Tuning a minibinder against a bacterial AAA ATPase

The starting design was an 87-residue minibinder set against an ATPase dynein-related AAA domain-containing protein from Pseudomonadota. All structures here are computed, and each verdict on binding is a prediction from the modelled interface, not a measurement.

Target: MPDNLYVIGTMNVADRSLALVDLAMRRRFAFVNLVPSFNAAWQQWCATKGLDEASIAHIQTRMQALNAEIAADRALGAQFQIGHSYVTPHEPVHDAQAWFAEVVQSEIGPLLHEYWFDTPERADKAIAQLLTLA

Starting binder: QQHQLFVQGKDNPKVQRLKKYLEKNQNFPSPLEAVKEAAKFLLGGPDTTVSFEEDEKYVTVITVRGGRTRRERFRLDYDNPILAVTP

The binder's first strand, His3 to Gln8, ran between two target strands, pairing with target Val7 to Met11 on one side and target Ala30 to Leu34 on the other. Binder Pro81 to Val85 paired with target Tyr6 to Thr10. The binder's helices covered target Ile8, Val32 and Leu34, while the loop between them reached target Trp45 and Thr88.

Each round was made from the best design so far, the baseline, and compared with it. Substitutions are always in the binder.

1. T86R replaced a loop threonine that only grazed target Asn4 and Leu5. Predicted binding was unchanged, and the baseline stayed. The arginine rested against target Leu5, but extra contact this close to the binder's end apparently mattered little.

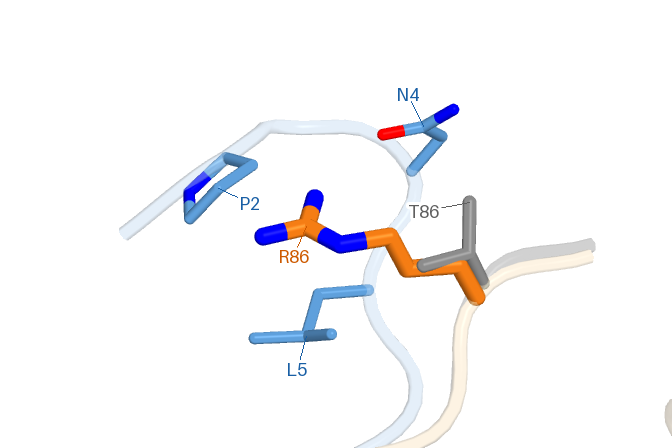
T86R beside target Pro2, Asn4 and Leu5, with the old side chain gray, the new one orange and target residues blue. The close-ups each come from a single predicted structure, whose polar contacts are dashed; a bond that most other predictions lack is treated as absent in the text.

2. H3N + Q4L + Y78R changed a histidine lying against target Met11, Asn12 and Leu34, a glutamine touching target Phe31 and hydrogen-bonding to Asn33, and a tyrosine against target His90. The variant ranked about level and was set aside. Binder Asn3 hydrogen-bonded to target Asn12, the leucine met target Val13, Leu18 and Asn33, and the arginine still reached target His90. The strand's backbone pairing survived, which may explain the tolerance.

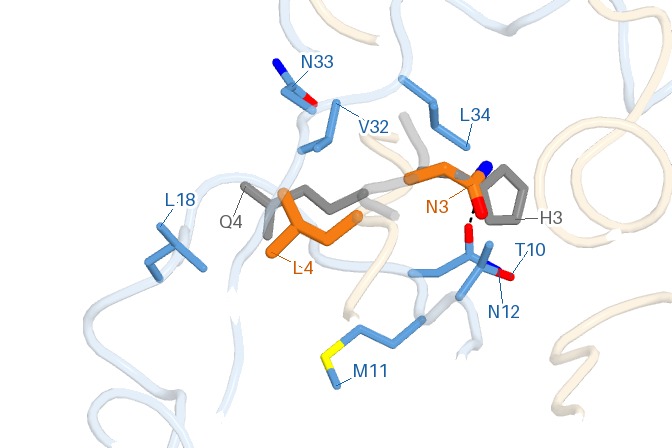
Q4L and H3N with target Thr10, Met11, Asn12, Leu18, Asn33 and Leu34.

3. Q4N shortened the glutamine that contacted target Phe31 and Asn33. Computed binding held steady, so the starting design remained the baseline. The asparagine gave up those contacts but kept the backbone bond to target Met11, suggesting that the main chain matters most here.

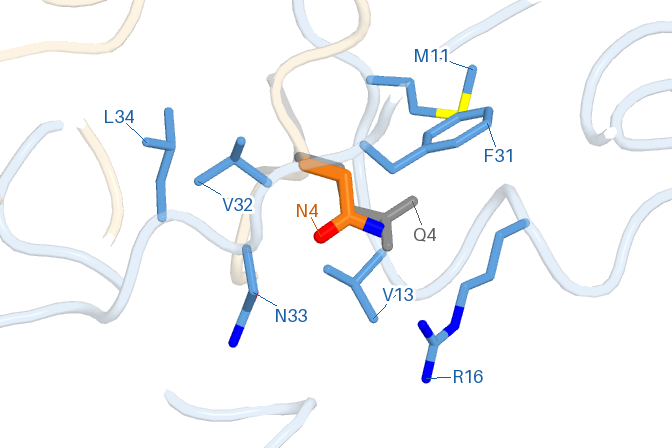
Q4N among target Met11, Val13, Arg16, Phe31 and Asn33.

4. Q4N + V35S + L83F combined that shortening with changes to a helix valine against target Ile8 and Gly9 and a strand leucine backbone-paired with target Ile8. The modelled interface improved, and this became the baseline. Binder Ser35 hydrogen-bonded to target Thr10, the asparagine touched target Val13, and the phenylalanine kept the pairing. Since Q4N alone was neutral, the gain probably required at least one of the others. A small hydroxyl plausibly suits the neighbouring threonine, but its effect was not isolated.

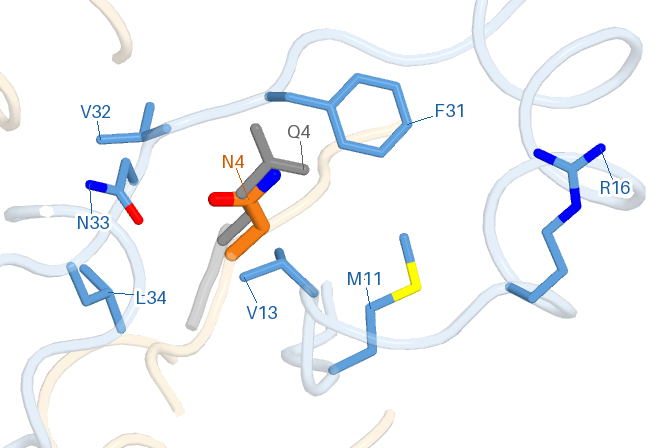
Q4N with target Met11, Val13, Arg16 and Phe31 to Leu34.

5. N4E + A39V + E56D altered the asparagine beside target Met11 and Val13, a helix alanine just within reach of target Ile8, and a loop glutamate with no lasting target contact. The ranking hardly moved, and none was kept. Binder Glu4 formed a salt bridge with target Arg16, and the valine met target Ile8. The cost of stripping water from the charges may have offset their attraction.

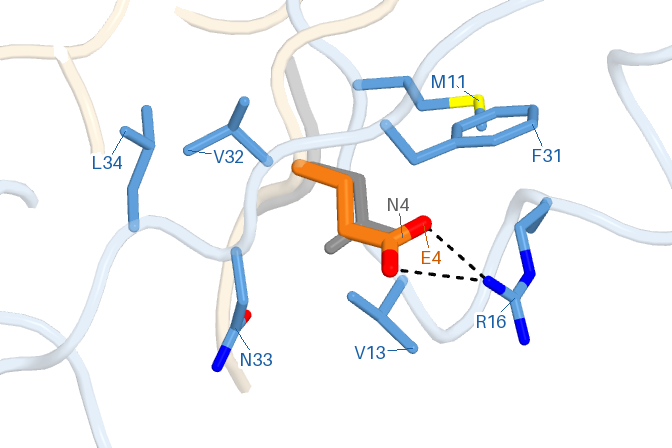
N4E near target Met11, Val13, Arg16 and Phe31.

6. A38V enlarged an alanine in the second helix that only brushed target Ile8. Predicted binding was improved, and the substitution was carried forward. The valine settled against that isoleucine, and binder His3 regained a contact with target Leu34 lost in round 4. The added methyl groups likely filled a hydrophobic gap between helix and sheet.

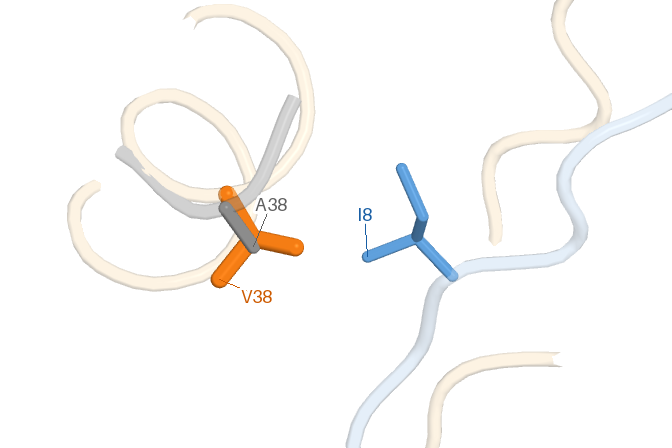
A38V next to target Ile8.

7. K19R + Q26M + I82A changed a helix lysine against target Val32, a loop glutamine, and a strand isoleucine skimming target Val7 to Gly9. The glutamine had touched target Leu34 and hydrogen-bonded to the backbone of target Asn33 and Val35, while its own backbone bonded to target Asn39. Computed binding went down sharply, and the variant was dropped. The arginine added contact with target Ala30, but the methionine kept only target Leu34. Losing the glutamine's amide is a likely cause, though the other substitutions may have contributed.

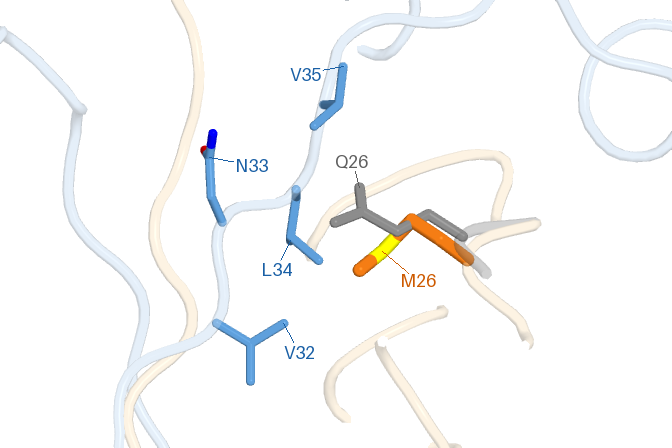
Q26M alongside target Val32, Asn33, Leu34 and Val35.

8. Q1Y + H3L + Q16M replaced the terminal glutamine, which bonded to target Asn12, Gln81, Gly83 and Tyr115, the histidine now hydrogen-bonded to target Asn12, and a helix glutamine scarcely reaching target Ala30. This ranked lower and was discarded. Neither the tyrosine nor the leucine hydrogen-bonded to target Asn12, and the backbone bonds to target Gln81 and Gly83 disappeared. The methionine stayed peripheral, so the lost polar contacts seem the likelier explanation.

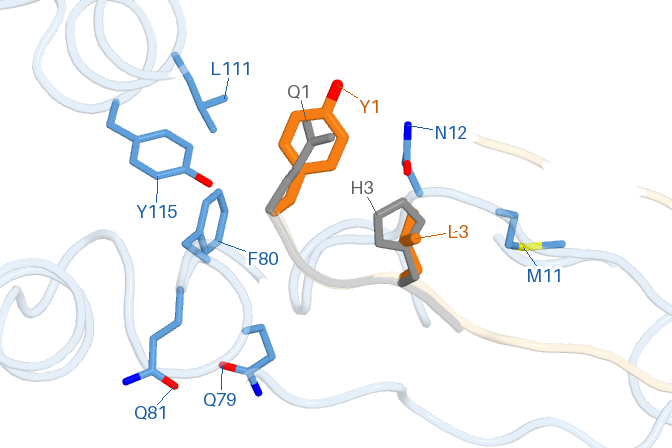
Q1Y and H3L with target Met11, Asn12, Gln81, Leu111 and Tyr115.

9. Q2N trimmed a glutamine that lay against target Pro36 and Gln79 and hydrogen-bonded to target Asn33 and the backbone of target Ala78. The modelled interface deteriorated, so glutamine stayed. The asparagine retained only the backbone pairing with target Val13, and binder Gln1 lost its bonds to target Gly83 and Tyr115. With one methylene fewer, the amide apparently could not reach its partners.

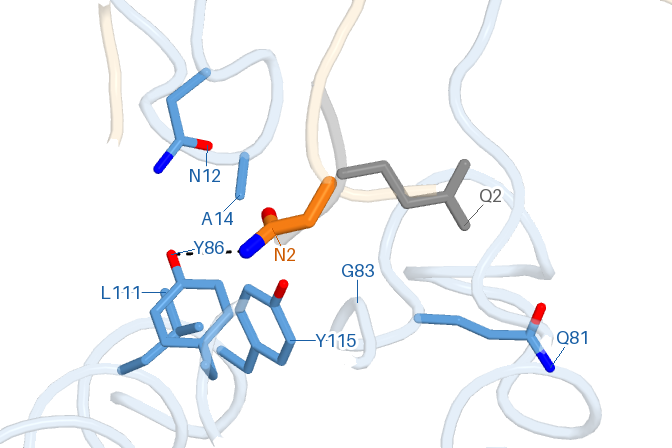
Q2N with target Asn12, Gln81, Gly83, Tyr86 and Tyr115.

10. V7E put a charge on the first strand, where the valine was backbone-paired with target Ala30. Predicted binding was greatly reduced, and the baseline stood. The glutamate kept that pairing, although distant binder Gln1 lost backbone bonds. The local contacts do not explain so large a drop; one possibility is that a carboxylate is poorly accommodated in this largely nonpolar part of the sheet.

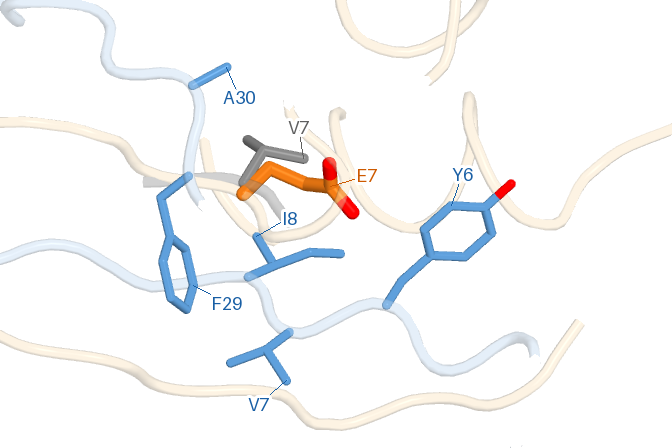
V7E among target Tyr6, Val7, Ile8, Phe29 and Ala30.

11. V7Y + G9Q + Q26L changed the same valine, a loop glycine backbone-paired with target Arg28, and the glutamine bonded to target Asn33 and Val35. Computed binding went down, and nothing was retained. The tyrosine leaned on target Ala30, and binder Gln9 gained hydrogen bonds to the backbone of target Arg27 and Phe29. The leucine, however, traded its predecessor's bonds for contact with target Val32. That loss, or the tyrosine's bulk, may have outweighed the additions.

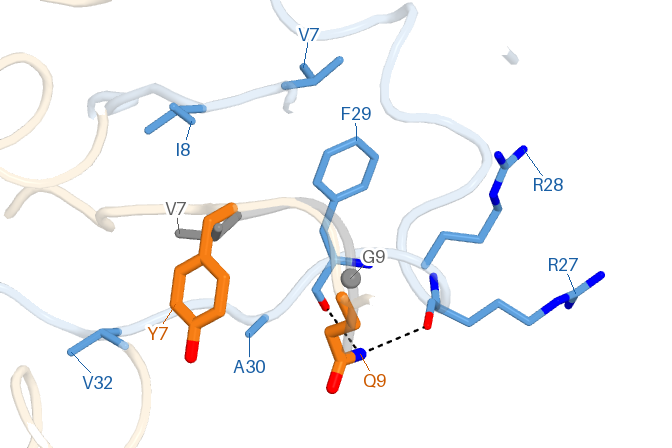
V7Y and G9Q with target Val7, Ile8 and Arg27 to Ala30.

12. K19Q + N80L + V85A replaced the lysine against target Val32, a loop asparagine lightly touching target Thr10 to Asn12, and a valine that both paired with and rested on target Tyr6. The design ranked lower and was not kept. Binder Gln19 gained a hydrogen bond to the backbone of target Phe31, the leucine only grazed target Thr10, and the alanine lost its hold on target Tyr6. Alanine favors strands less than valine does, so the strand end may have frayed.

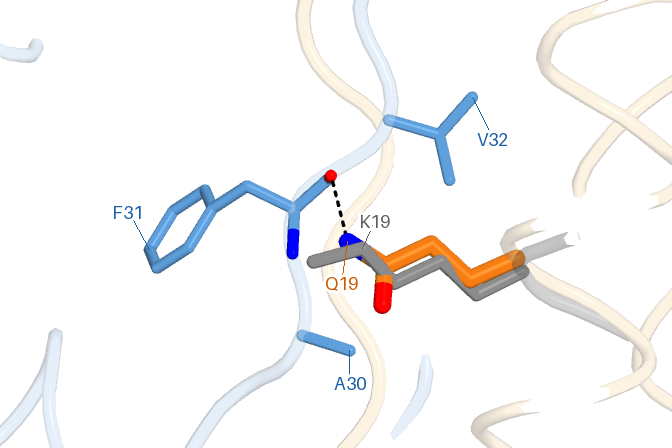
K19Q beside target Ala30, Phe31 and Val32.

13. S30T + A39V + A84L enlarged residues with only glancing contacts: a loop serine near target His84, Ser85 and Thr88, the helix alanine near target Ile8, and a strand alanine near target Leu5 to Val7. Computed binding went up, and all three entered the baseline. The threonine now pressed against target Thr88 and the leucine against target Val7, while the valine remained marginal. Better filling of space probably helped, though no single substitution can be credited.

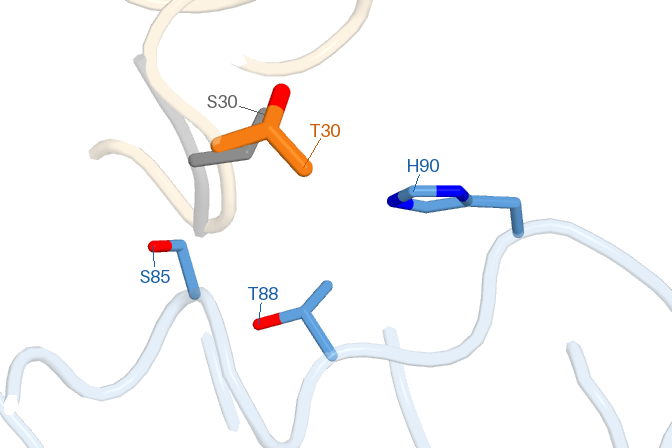
S30T near target Ser85, Thr88 and His90.

14. P81D replaced a loop proline that sat against target Thr10 and was backbone-paired with it. The modelled interface deteriorated badly, and proline stayed. The aspartate preserved the pairing but not the side-chain contact, and the binder's N-terminus lost hydrogen bonds. The rigid ring may position the following strand in a way that a flexible, charged residue cannot.

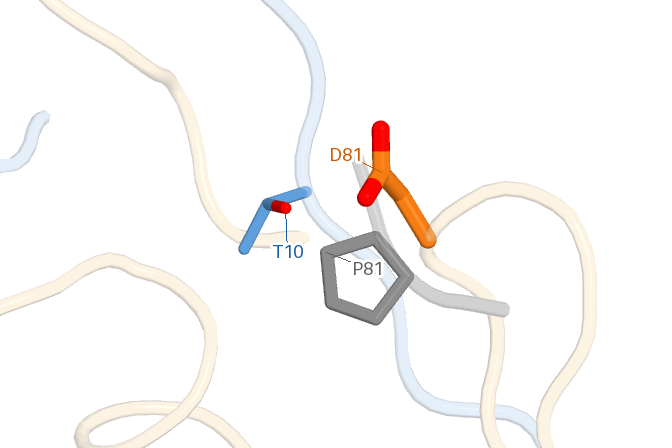
P81D next to target Thr10.

15. Q2S + L22I + P31K changed the glutamine now bonded to target Asn33, Ala78, Gln79 and Gln81, a helix leucine against target Val32, and a helix proline against target Thr10. Predicted binding was reduced, leaving the baseline in place. The isoleucine and lysine kept their predecessors' partners. The serine held target Val13 and Gln79 but lost the rest, which fits the need for reach suggested by round 9 without proving it.

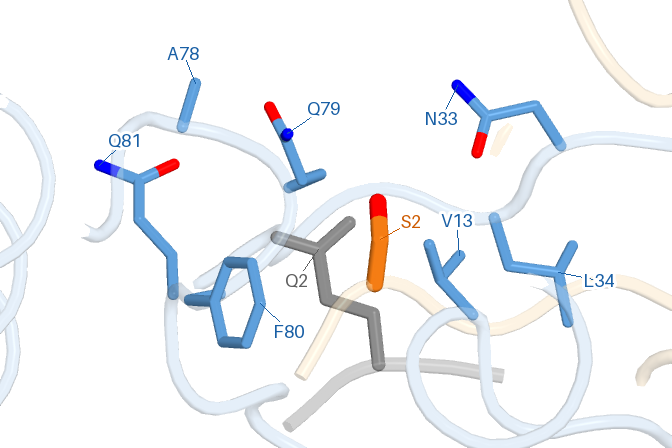
Q2S with target Val13, Asn33 and Ala78 to Gln81.

16. P29G removed a loop proline ring nestled against target Trp42 and Trp45. The variant ranked far lower and was dropped. The glycine kept a backbone bond to target Thr88 and added one to target His84, but touched neither tryptophan. Proline stacks well on aromatic rings and stiffens loops, and losing both properties probably accounts for the drop.

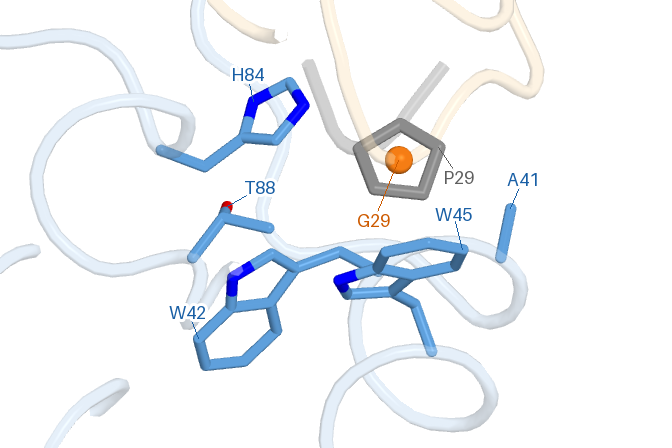
P29G among target Ala41, Trp42, Trp45, His84 and Thr88.

17. F28V + E33V + L42P altered a loop phenylalanine whose backbone bonded to target His84, a helix glutamate against target Trp45, and a helix leucine against target Tyr6 and Ile8. Computed binding fell steeply, and the baseline was retained. The variant could not be placed reliably on the target, so its contacts are unknown. Proline may have disrupted the second helix, but the substitutions cannot be separated.

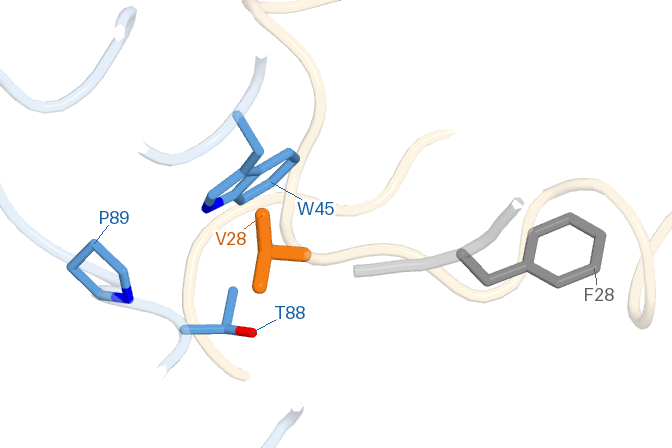
F28V, with the variant laid onto the earlier design's pose, near target Trp45, Thr88 and Pro89.

18. Q26N shortened the glutamine that lay along target Leu34 and Val35 and bonded to target Asn33, Val35 and Asn39. Predicted binding was much reduced, so glutamine remained. The asparagine still reached target Asn33 and Leu34 but lost target Val35 and Asn39. Taken with the methionine and leucine variants, this suggests that the site needs both an amide and glutamine's length.

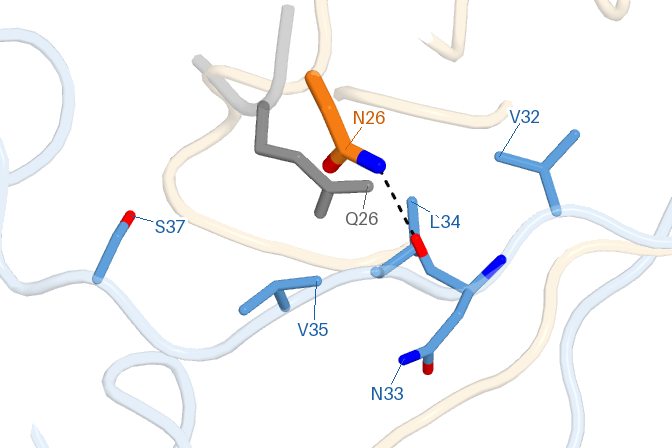
Q26N alongside target Val32 to Val35 and Ser37.

The best design came from round 13 and ranked far higher than the start, with a confidently predicted interface. It carried Q4N + S30T + V35S + A38V + A39V + L83F + A84L.

Final binder: QQHNLFVQGKDNPKVQRLKKYLEKNQNFPTPLEASKEVVKFLLGGPDTTVSFEEDEKYVTVITVRGGRTRRERFRLDYDNPIFLVTP

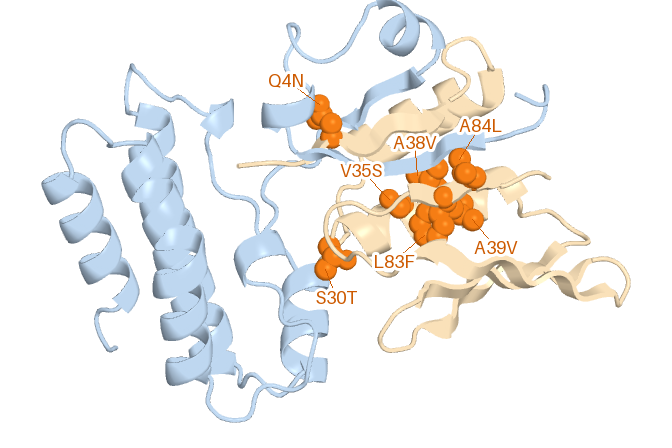
The whole final complex, with the target pale blue, the binder pale orange and side chains that differ from the start as orange spheres.

For this target, the predictions favor a binder that completes its sheet through backbone pairing at binder positions 3 to 10 and 81 to 85. Around that frame they favor long amides at binder positions 2 and 26, probably glutamine at position 1, and prolines at 29 and 81, facing the target's tryptophans and Thr10 respectively. Valine at binder position 38 suits target Ile8. Binder Thr30, Ser35 and Leu84 also appear useful, although each arrived with other substitutions. Binder Phe6 lies against both target strands but was never varied, whereas positions 4 and 86 tolerated change.

The predictions argue against shortening the glutamines at binder positions 2 and 26, making position 26 nonpolar, placing acids at 7 or 81, and putting glycine at 29. Less certainly, they also disfavor trimming binder Val85 or introducing proline at position 42 in the second helix.